# Side chain by side chain: an antibody Fv against a YPEB domain protein

The target was the peptidase propeptide and YPEB domain-containing protein from Alphaproteobacteria.

Target sequence: MKHLILAAPFVLLVATPALADDRPPTPDERVRIEAALRGEGYTSWGSIELDDNRVWEVDDAIDDEGKEWDLELDTQSLAISKKDD

Starting Fv, with VH and VL each numbered sequentially: VH: QVQLQQSGPRLVRPSQTLSLTCAISGDSVSSIIAAWSWIRQSPSRGLEWLGRTYYYSTWSNDYAVSVKSRITVNPDTSRNQFTLQLNSVTPEDTALYYCARLDYASGGTRVGFQYWGQGTLVTVSS VL: QSALTQPASVSGSPGQSITISCTGTSSDVGYLNLVSWYQQHPDKAPKVLLYEVKNRISGVSSRFSGSKSGNTASLTISGLQAEDQADYHCSSLASSNVWVFGGGTKLTVL

Backbone model:
């Protein structure tokens, strides 16, 4: 019983959250990202965060049909690279 | 209401450093929604953006390629102002110099340079 | 020499419409819709009229309109009035993270 607990679950449960390096955009980054979102027809959105220096995460983006999406944008091109739900 | 008030010399000799100050009222130089720029205007070049400083967790700067080797823009939080230093000036640096505020606020007005100082005509001459 | 190309001057009579062009590259005017227009009267600092190509600042007359196609942005002033006589400047944020301006256009109202 003791060895089952020591072998795996407690060490894995001590594993920290995967999202350690999130930050909001700088003023210049925000202007560019929001211009890109408006250019794609999105009318409003929630938070924007840089996820682990890899992508821009945009929560609750509302498209021109009123549908809600979570988006990922490429950090250099600002192209939408992922669109969920 | 945000106001920008400029000060500094109007005559600078070639090879010297041009130094200008922009005092801010109605806002903080460390505002996270603003960037603080220097822009100059001459008959031959029109308006020319020189560079900026802004605060986001730390102070950052961006400079135009044409002046990047000679320019410094510094905030001064204790006096609520920011400065331009342009080294090694030549007569081609003769211009009307403006400080300006860019507003980056999400959901607010996303206009370019909405607030400008009064302008300082700087002559670079022997 | 400006980064964006504008005509040096344009003229029109009261009541006419005029258009001022602003031509850049795919790395600035053609990059995003981050194009602004400024009006500058003599001895005054520039005043922003339009942002993001076509959006008017509050209080700016609907006689001012903007558009963009490819690498060229345009400012149109309809129903010209004497107070419209001024210099007009375009600007864009470039992909290189710098602001660029046009050389300016002097509008004369005859």
């Amino acid at each position: 019983m003791k060895h089952l607990i020591l072998a795996a679950p407690f060490v894995l449960l001590v594993a920290t959250p995967a999202l350690a390096d999130d930050r909001p955009p700088t003023p210049d980054e925000r202007v560019r990202i929001e211009a890109a979102l408006r250019g794609e027809g999105y009318t409003s959105w929630g938070s924007i965060e840089l996820d682990d220096n890899r992508v821009w995460e945009v929560d609750d983006a509302i498209d021109d049909e009123g549908k809600e999406w979570d988006l990922e944008l490429d950090t250099q091109s600002l192209a939408i690279s992922k669109k969920d739900d | 209401q945000v106001q920008l008030q400029q000060s500094g010399p109007r005559l600078v000799r070639p090879s010297q450093t041009l130094s200008l100050t922009c005092a801010i009222s109605g806002d903080s130089v460390s505002s996270i929604i603003a960037a603080w720029s220097w822009i100059r205007q001459s008959p031959s070049r029109g308006l020319e953006w020189l560079g900026r400083t802004y605060y986001y967790s730390t102070w950052s700067n961006d400079y135009a390629v044409s002046v990047k080797s000679r320019i410094t823009v510094n905030p001064d939080t204790s006096r609520n102002q920011f400065t331009l230093q342009l080294n090694s000036v030549t007569p081609e640096d003769t211009a009307l110099y403006y400080c300006a505020r860019l507003d980056y606020a999400s959901g607010g007005t996303r206009v370019g340079f909405q607030y400008w100082g009064q302008g300082t005509l700087v002559t670079v001459s022997s | 020499q400006s980064a964006l190309t504008q005509p040096a001057s344009v003229s029109g009579s009261p009541g006419q419409s005029i258009t001022i062009s602003c031509t850049g590259t795919s790395s600035d005017v053609g990059y995003l819709n981050l194009v602004s227009w400024y009006q500058q009267h003599p001895d005054k600092a520039p005043k922003v009229l339009l942002y993001e190509v076509k959006n008017r600042i509050s209080g700016v007359s609907s006689r001012f309109s903007g558009s963009k196609s490819g690498n060229t942005a345009s400012l149109t002033i309809s129903g010209l009035q004497a107070e419209d006589q001024a210099d007009y400047h375009c600007s864009s944020l470039a992909s290189s993270n710098v602001w660029v301006f046009g050389g300016g256009t002097k509008l004369t109202v005859l």

All structures and outcomes described here were predicted by computer, and none was measured in an experiment.

## The heavy-chain loops

The first candidate carried VH I32T in CDR-H1, where the isoleucine had no consistent contact with the target. It was a better predicted binder and became the best design so far. The threonine grazed target P27, while VH Y56 lost its contact with target P24. These small changes do not clearly explain the gain.

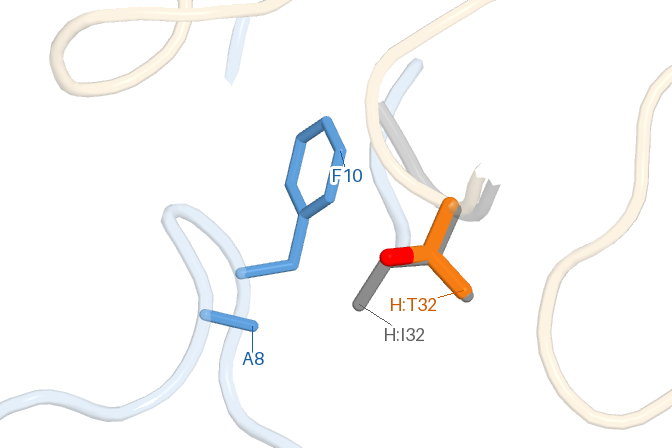
VH I32T, with the earlier binder overlaid on the new pose: the old side chain is gray, the new one orange, and target A8 and F10 blue. Here and below, any dashes link polar atoms that lie close in one sampled model; the description keeps to bonds found in a majority of the models.

Next came VH S106D, at a CDR-H3 serine that also lacked a stable partner. The result was a comparable predicted binder, so the serine stayed. The aspartate found no lasting contact either, which probably left its charge with little to do.

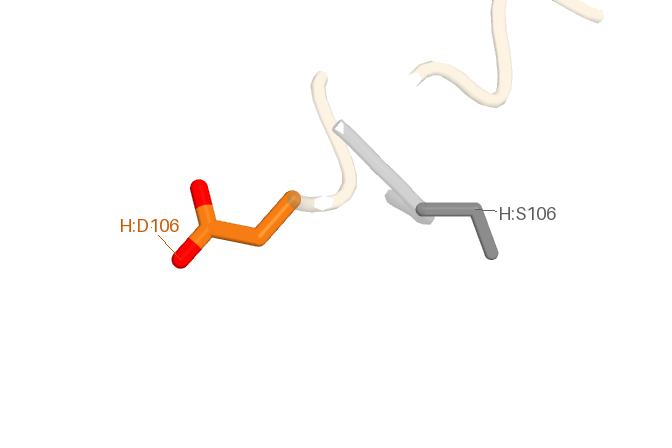
VH S106D, with no target residue near enough to draw.

## The light chain along the target helix

VL N33Y replaced a CDR-L1 asparagine that brushed target G39. This candidate was a far poorer predicted binder and was dropped. It could not be placed reliably on the target, so its contacts are unknown. One possibility is that the loop lay too close to the helix to accommodate a ring.

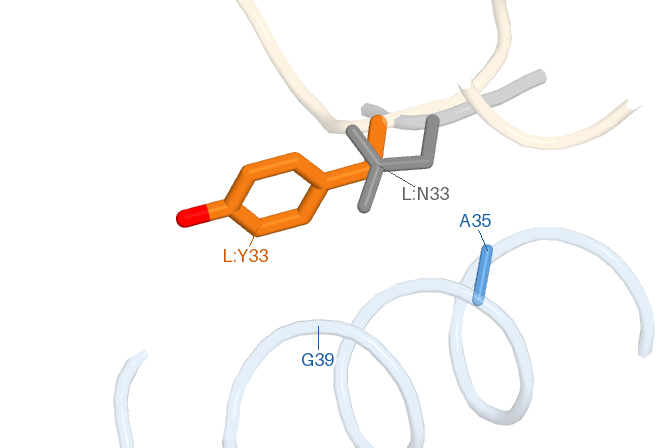
VL N33Y beside target A35 and G39.

In CDR-L3, VL L93Q changed a leucine that rested against target R32. It made neither a better nor a poorer predicted binder and was not kept. The glutamine only skimmed target V31 and R32, and VH Y56 lost a hydrogen bond to the backbone of target P25. Close hydrophobic packing at VL 93 appeared to be dispensable.

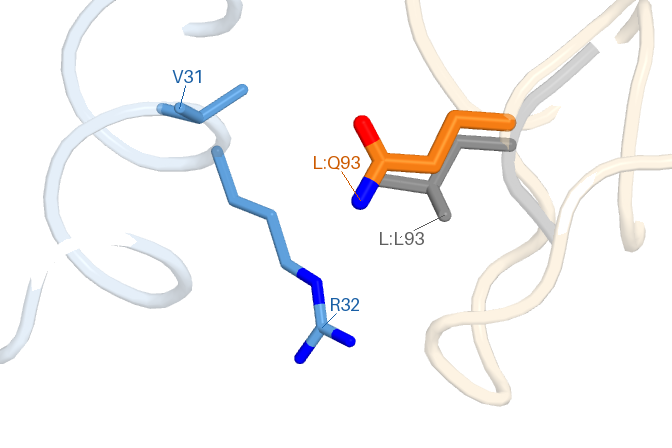
VL L93Q with target V31 and R32.

## Tyrosines in CDR-H3 and CDR-L1

VH Y104P substituted proline for a tyrosine that lay against target P27 and V31 and hydrogen-bonded to target D28. A much poorer predicted binder resulted, and the tyrosine stayed. No dependable pose emerged. Proline has neither the aromatic face nor the hydroxyl, and it restricts the backbone, so lost contacts and a reshaped CDR-H3 could both have contributed.

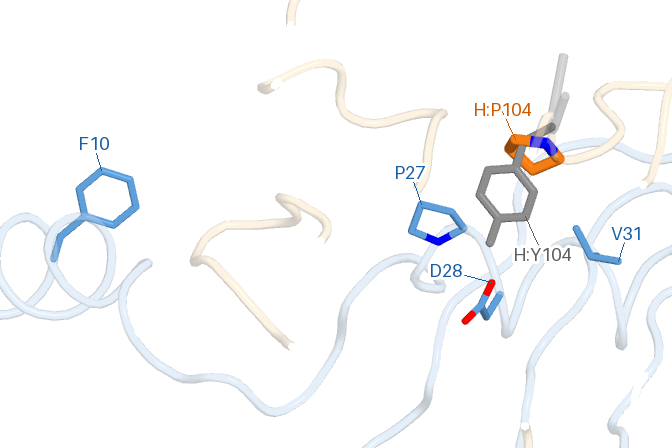
VH Y104P among target F10, P27, D28 and V31.

VL Y31F removed the hydroxyl from a tyrosine in light contact with target R32 and L78. This was a better predicted binder, and the mutation joined VH I32T in the best design so far. The phenylalanine kept those glancing contacts and added others with target Q76 and S77. A less polar ring may have settled more easily beside that loop, since shielding an unpaired hydroxyl from water costs energy.

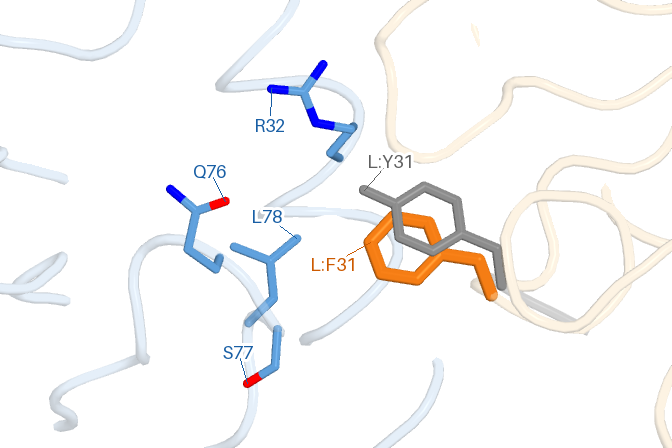
VL Y31F with target R32, Q76, S77 and L78.

## Around the target's arginines

VL N97E put a negative charge in place of a CDR-L3 asparagine that hydrogen-bonded to both target D28 and R32. The candidate was a poorer predicted binder and was set aside. The glutamate lay against R32 and formed a salt bridge with it, but also sat near the negatively charged D28. That repulsion probably outweighed the new attraction, whereas a neutral amide could serve both oppositely charged neighbours.

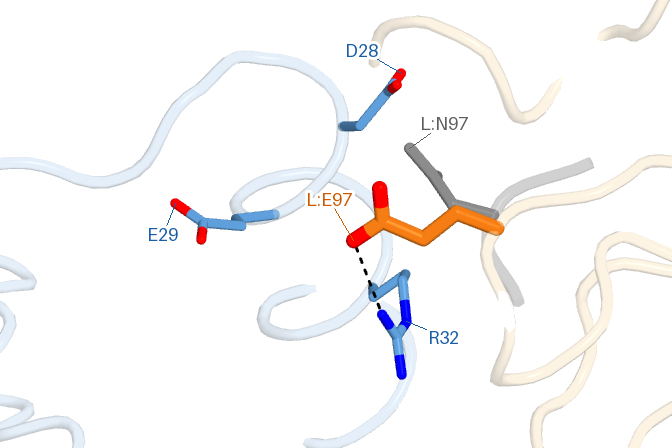
VL N97E near target D28, E29 and R32.

VL F31H + VL E52D changed both the ring that skimmed target R32 and Q76 to L78 and the CDR-L2 glutamate salt-bridged to target R38. Together they gave a far poorer predicted binder, and neither was kept. The pose was too uncertain to read. Histidine is more polar than phenylalanine, and the shorter aspartate may have fallen short of R38, but the effects could not be separated.

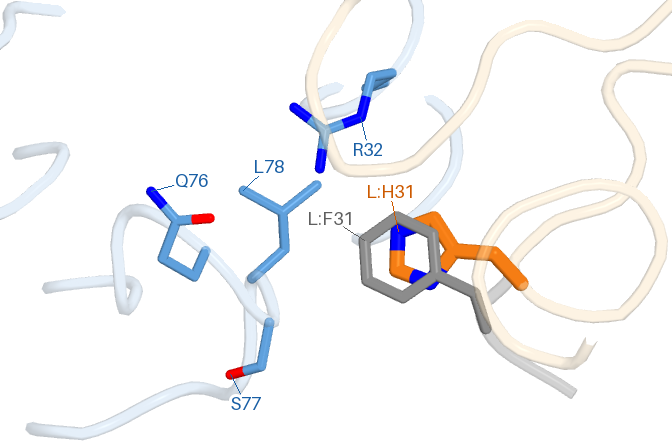
VL F31H, one mutation of the pair, with target R32, Q76, S77 and L78.

## The rings around target P27

VH Y104W enlarged the ring that contacted target P27, D28 and V31 and hydrogen-bonded to D28. As a predicted binder it was about level with the best design so far, which kept its tyrosine. Tryptophan still covered P27 and D28 but gave up V31 and the hydrogen bond. Alongside the proline result, this suggested that an aromatic face, or the loop shape it allowed, mattered more than the hydroxyl.

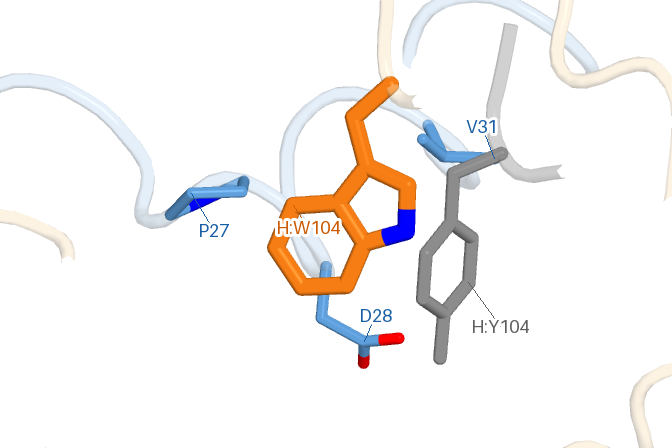
VH Y104W with target P27, D28 and V31.

The next candidate was VH Y56Q + VL F31Y. The CDR-H2 tyrosine had leaned on target T26 and P27 and hydrogen-bonded to the backbone of target P25, while the phenylalanine had grazed target R32 and Q76 to L78. The pair made a much poorer predicted binder and was discarded. The glutamine retained only P27, and the restored VL tyrosine pressed against R32. Undoing VL Y31F probably explained part of the decline, and losing the VH ring and its hydrogen bond plausibly added to it.

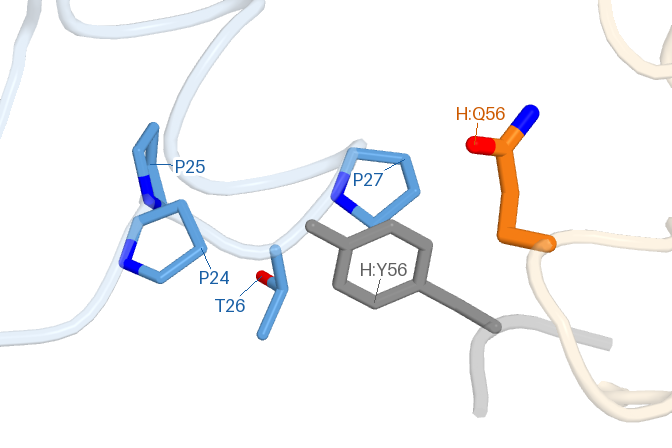
VH Y56Q beside target P24, P25, T26 and P27.

## The surface around target V31

VH T109Y + VL L34M altered two neighbours of target V31: a CDR-H3 threonine, and a CDR-L1 leucine that also contacted target A35. This was a far poorer predicted binder and went no further. Yet the tyrosine met target V31, E34 and R38, hydrogen-bonding to the last two, and VH Y54 gained a hydrogen bond to target D28. The methionine kept A35 but lost V31. Perhaps the new polar contacts, which compete with water, could not repay the lost hydrophobic fit, though either mutation could have been responsible.

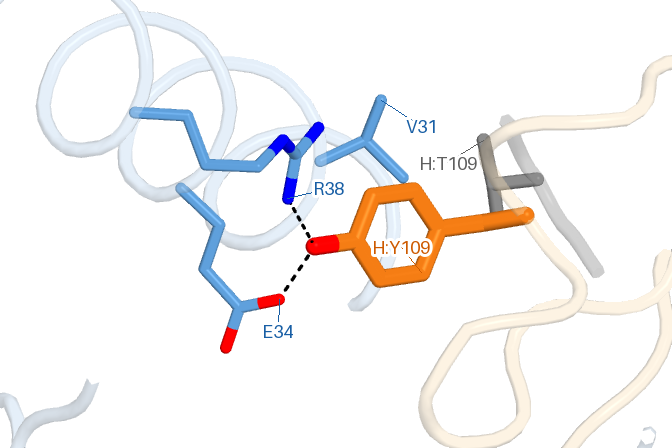
VH T109Y with target V31, E34 and R38, the earlier binder overlaid on the new pose.

VH T109G + VL L93I removed that same threonine side chain from target V31 and reshaped the leucine lying against target R32. The combination proved a better predicted binder, and both mutations were carried forward. Glycine now only brushed V31, as isoleucine did R32. Lighter contacts do not explain the improvement, although glycine may have let CDR-H3 relax.

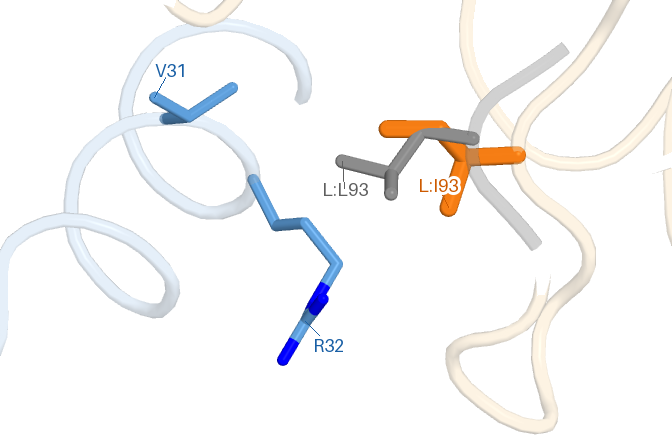
VL L93I, one mutation of the pair, with target V31 and R32.

VH T32M + VH G109L replaced residues in faint contact with target P27 and V31, respectively. It too was a better predicted binder and became the best design so far. The methionine had no consistent target contact, but the leucine nestled against target P27, D28 and V31. VH S106 gained contacts with target R30 and V31 and a hydrogen bond to target E34, while VH Y104 lost V31. A closer CDR-H3 fit was a plausible cause, but neither mutation was tested alone.

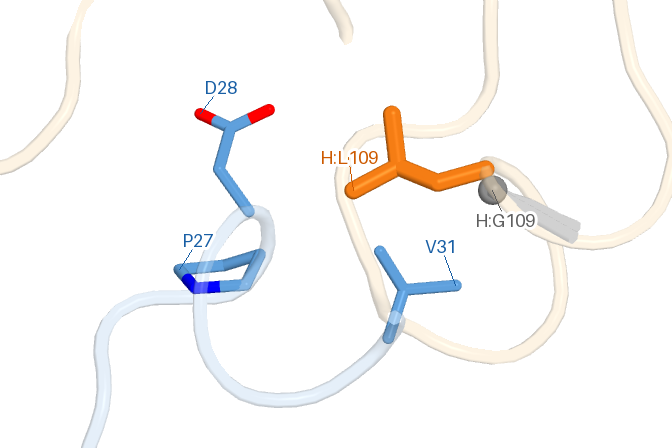
VH G109L with target P27, D28 and V31.

## The helix from target R32 to R38

VL L32Y + VL S95N changed a leucine seated against target R32, A35 and A36, and a serine that just reached R32. The outcome was a much poorer predicted binder, so both original residues stayed. There was no reliable pose to inspect. Tyrosine may have been too bulky for the alanine patch, though the asparagine could also have disturbed CDR-L3.

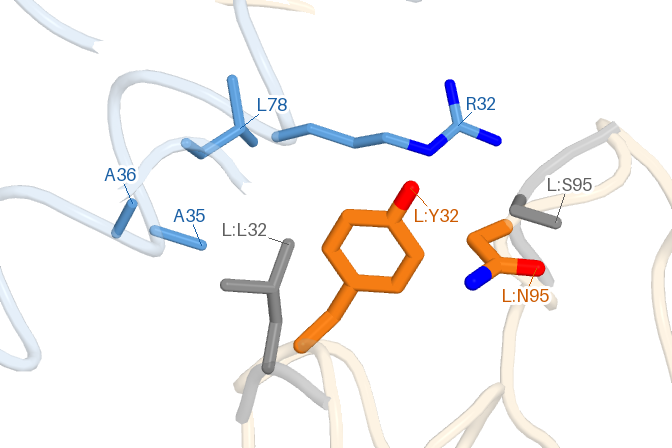
VL L32Y + VL S95N overlaid on the earlier design's pose, with target R32, A35, A36 and L78.

VH R110I replaced a CDR-H3 arginine that lay against target R38, placing like charges close together. This made a far poorer predicted binder, and the arginine was retained. The isoleucine found no stable contact and the pose shifted. VH S106 lost target R30, V31 and E34, while VH Y104 regained V31. Arginines can stack despite their charge, and the salt bridge from VL E52 to R38 may have offset the repulsion, letting the long side chain brace the loop.

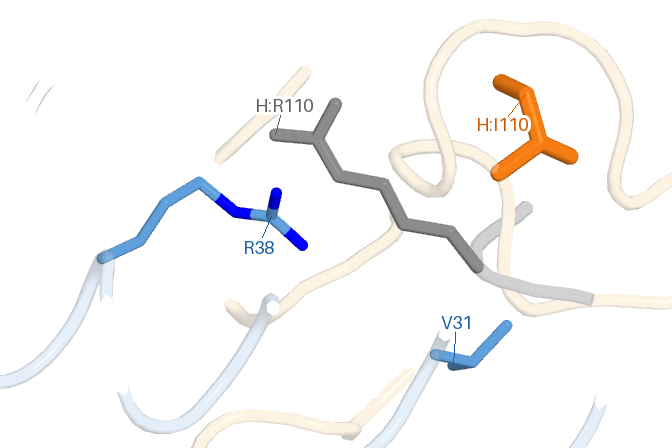
VH R110I with target V31 and R38.

VL L32M changed only the leucine that covered target R32, A35 and A36. It was a far poorer predicted binder and was not adopted. Its placement was uncertain, leaving no contacts to interpret. Since methionine is hydrophobic and similar in size, the site probably depended on leucine's branched shape, which would also fit the result of the tyrosine-containing pair.

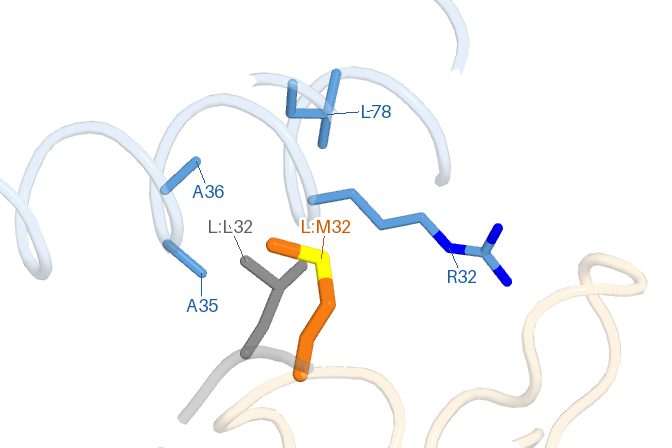
VL L32M with target R32, A35, A36 and L78.

## The whole interface

The best design overall came from the VH T32M + VH G109L candidate. It was a far better predicted binder than the starting Fv, from which it differed by VH I32M + VH T109L + VL Y31F + VL L93I, and its interface was modelled with confidence.

Final sequences: VH: QVQLQQSGPRLVRPSQTLSLTCAISGDSVSSMIAAWSWIRQSPSRGLEWLGRTYYYSTWSNDYAVSVKSRITVNPDTSRNQFTLQLNSVTPEDTALYYCARLDYASGGLRVGFQYWGQGTLVTVSS VL: QSALTQPASVSGSPGQSITISCTGTSSDVGFLNLVSWYQQHPDKAPKVLLYEVKNRISGVSSRFSGSKSGNTASLTISGLQAEDQADYHCSSIASSNVWVFGGGTKLTVL

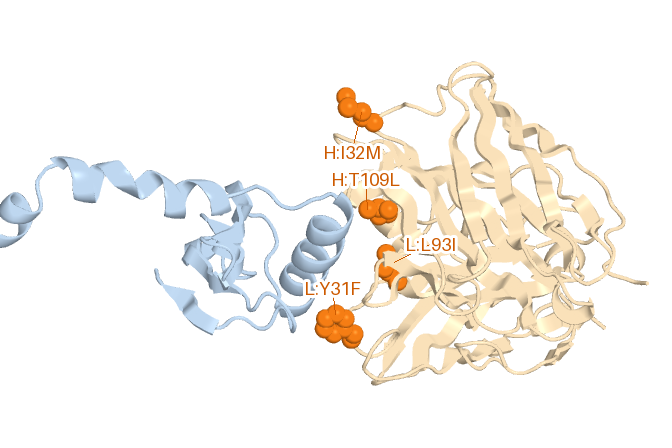
The final complex, with the target pale blue, the binder pale orange and the side chains that differ from the start as orange spheres.

The predictions favored a binder that followed the target's helix from P27 to G39. Near P27, D28 and V31, that meant aromatic rings at VH 56 and VH 104 and leucine at VH 109, although VH 56 and VH 109 were changed only in pairs. Further along, leucine suited VL 32 and probably VL 34, while phenylalanine at VL 31 suited the loop around target S77.

In the favored polar arrangement, VH R52 formed a salt bridge with target D28, a neutral VL N97 sat between target D28 and R32, and the VL A94 backbone hydrogen-bonded to R32. VH S106 met target E34, and both VL E52 and VH R110 flanked target R38.

The predictions argued against proline at VH 104, tyrosine at VL 33, glutamate at VL 97 and even methionine at VL 32. They also cautioned against removing VH R110 merely because it faced a like charge, or preferring a design simply for its extra hydrogen bonds.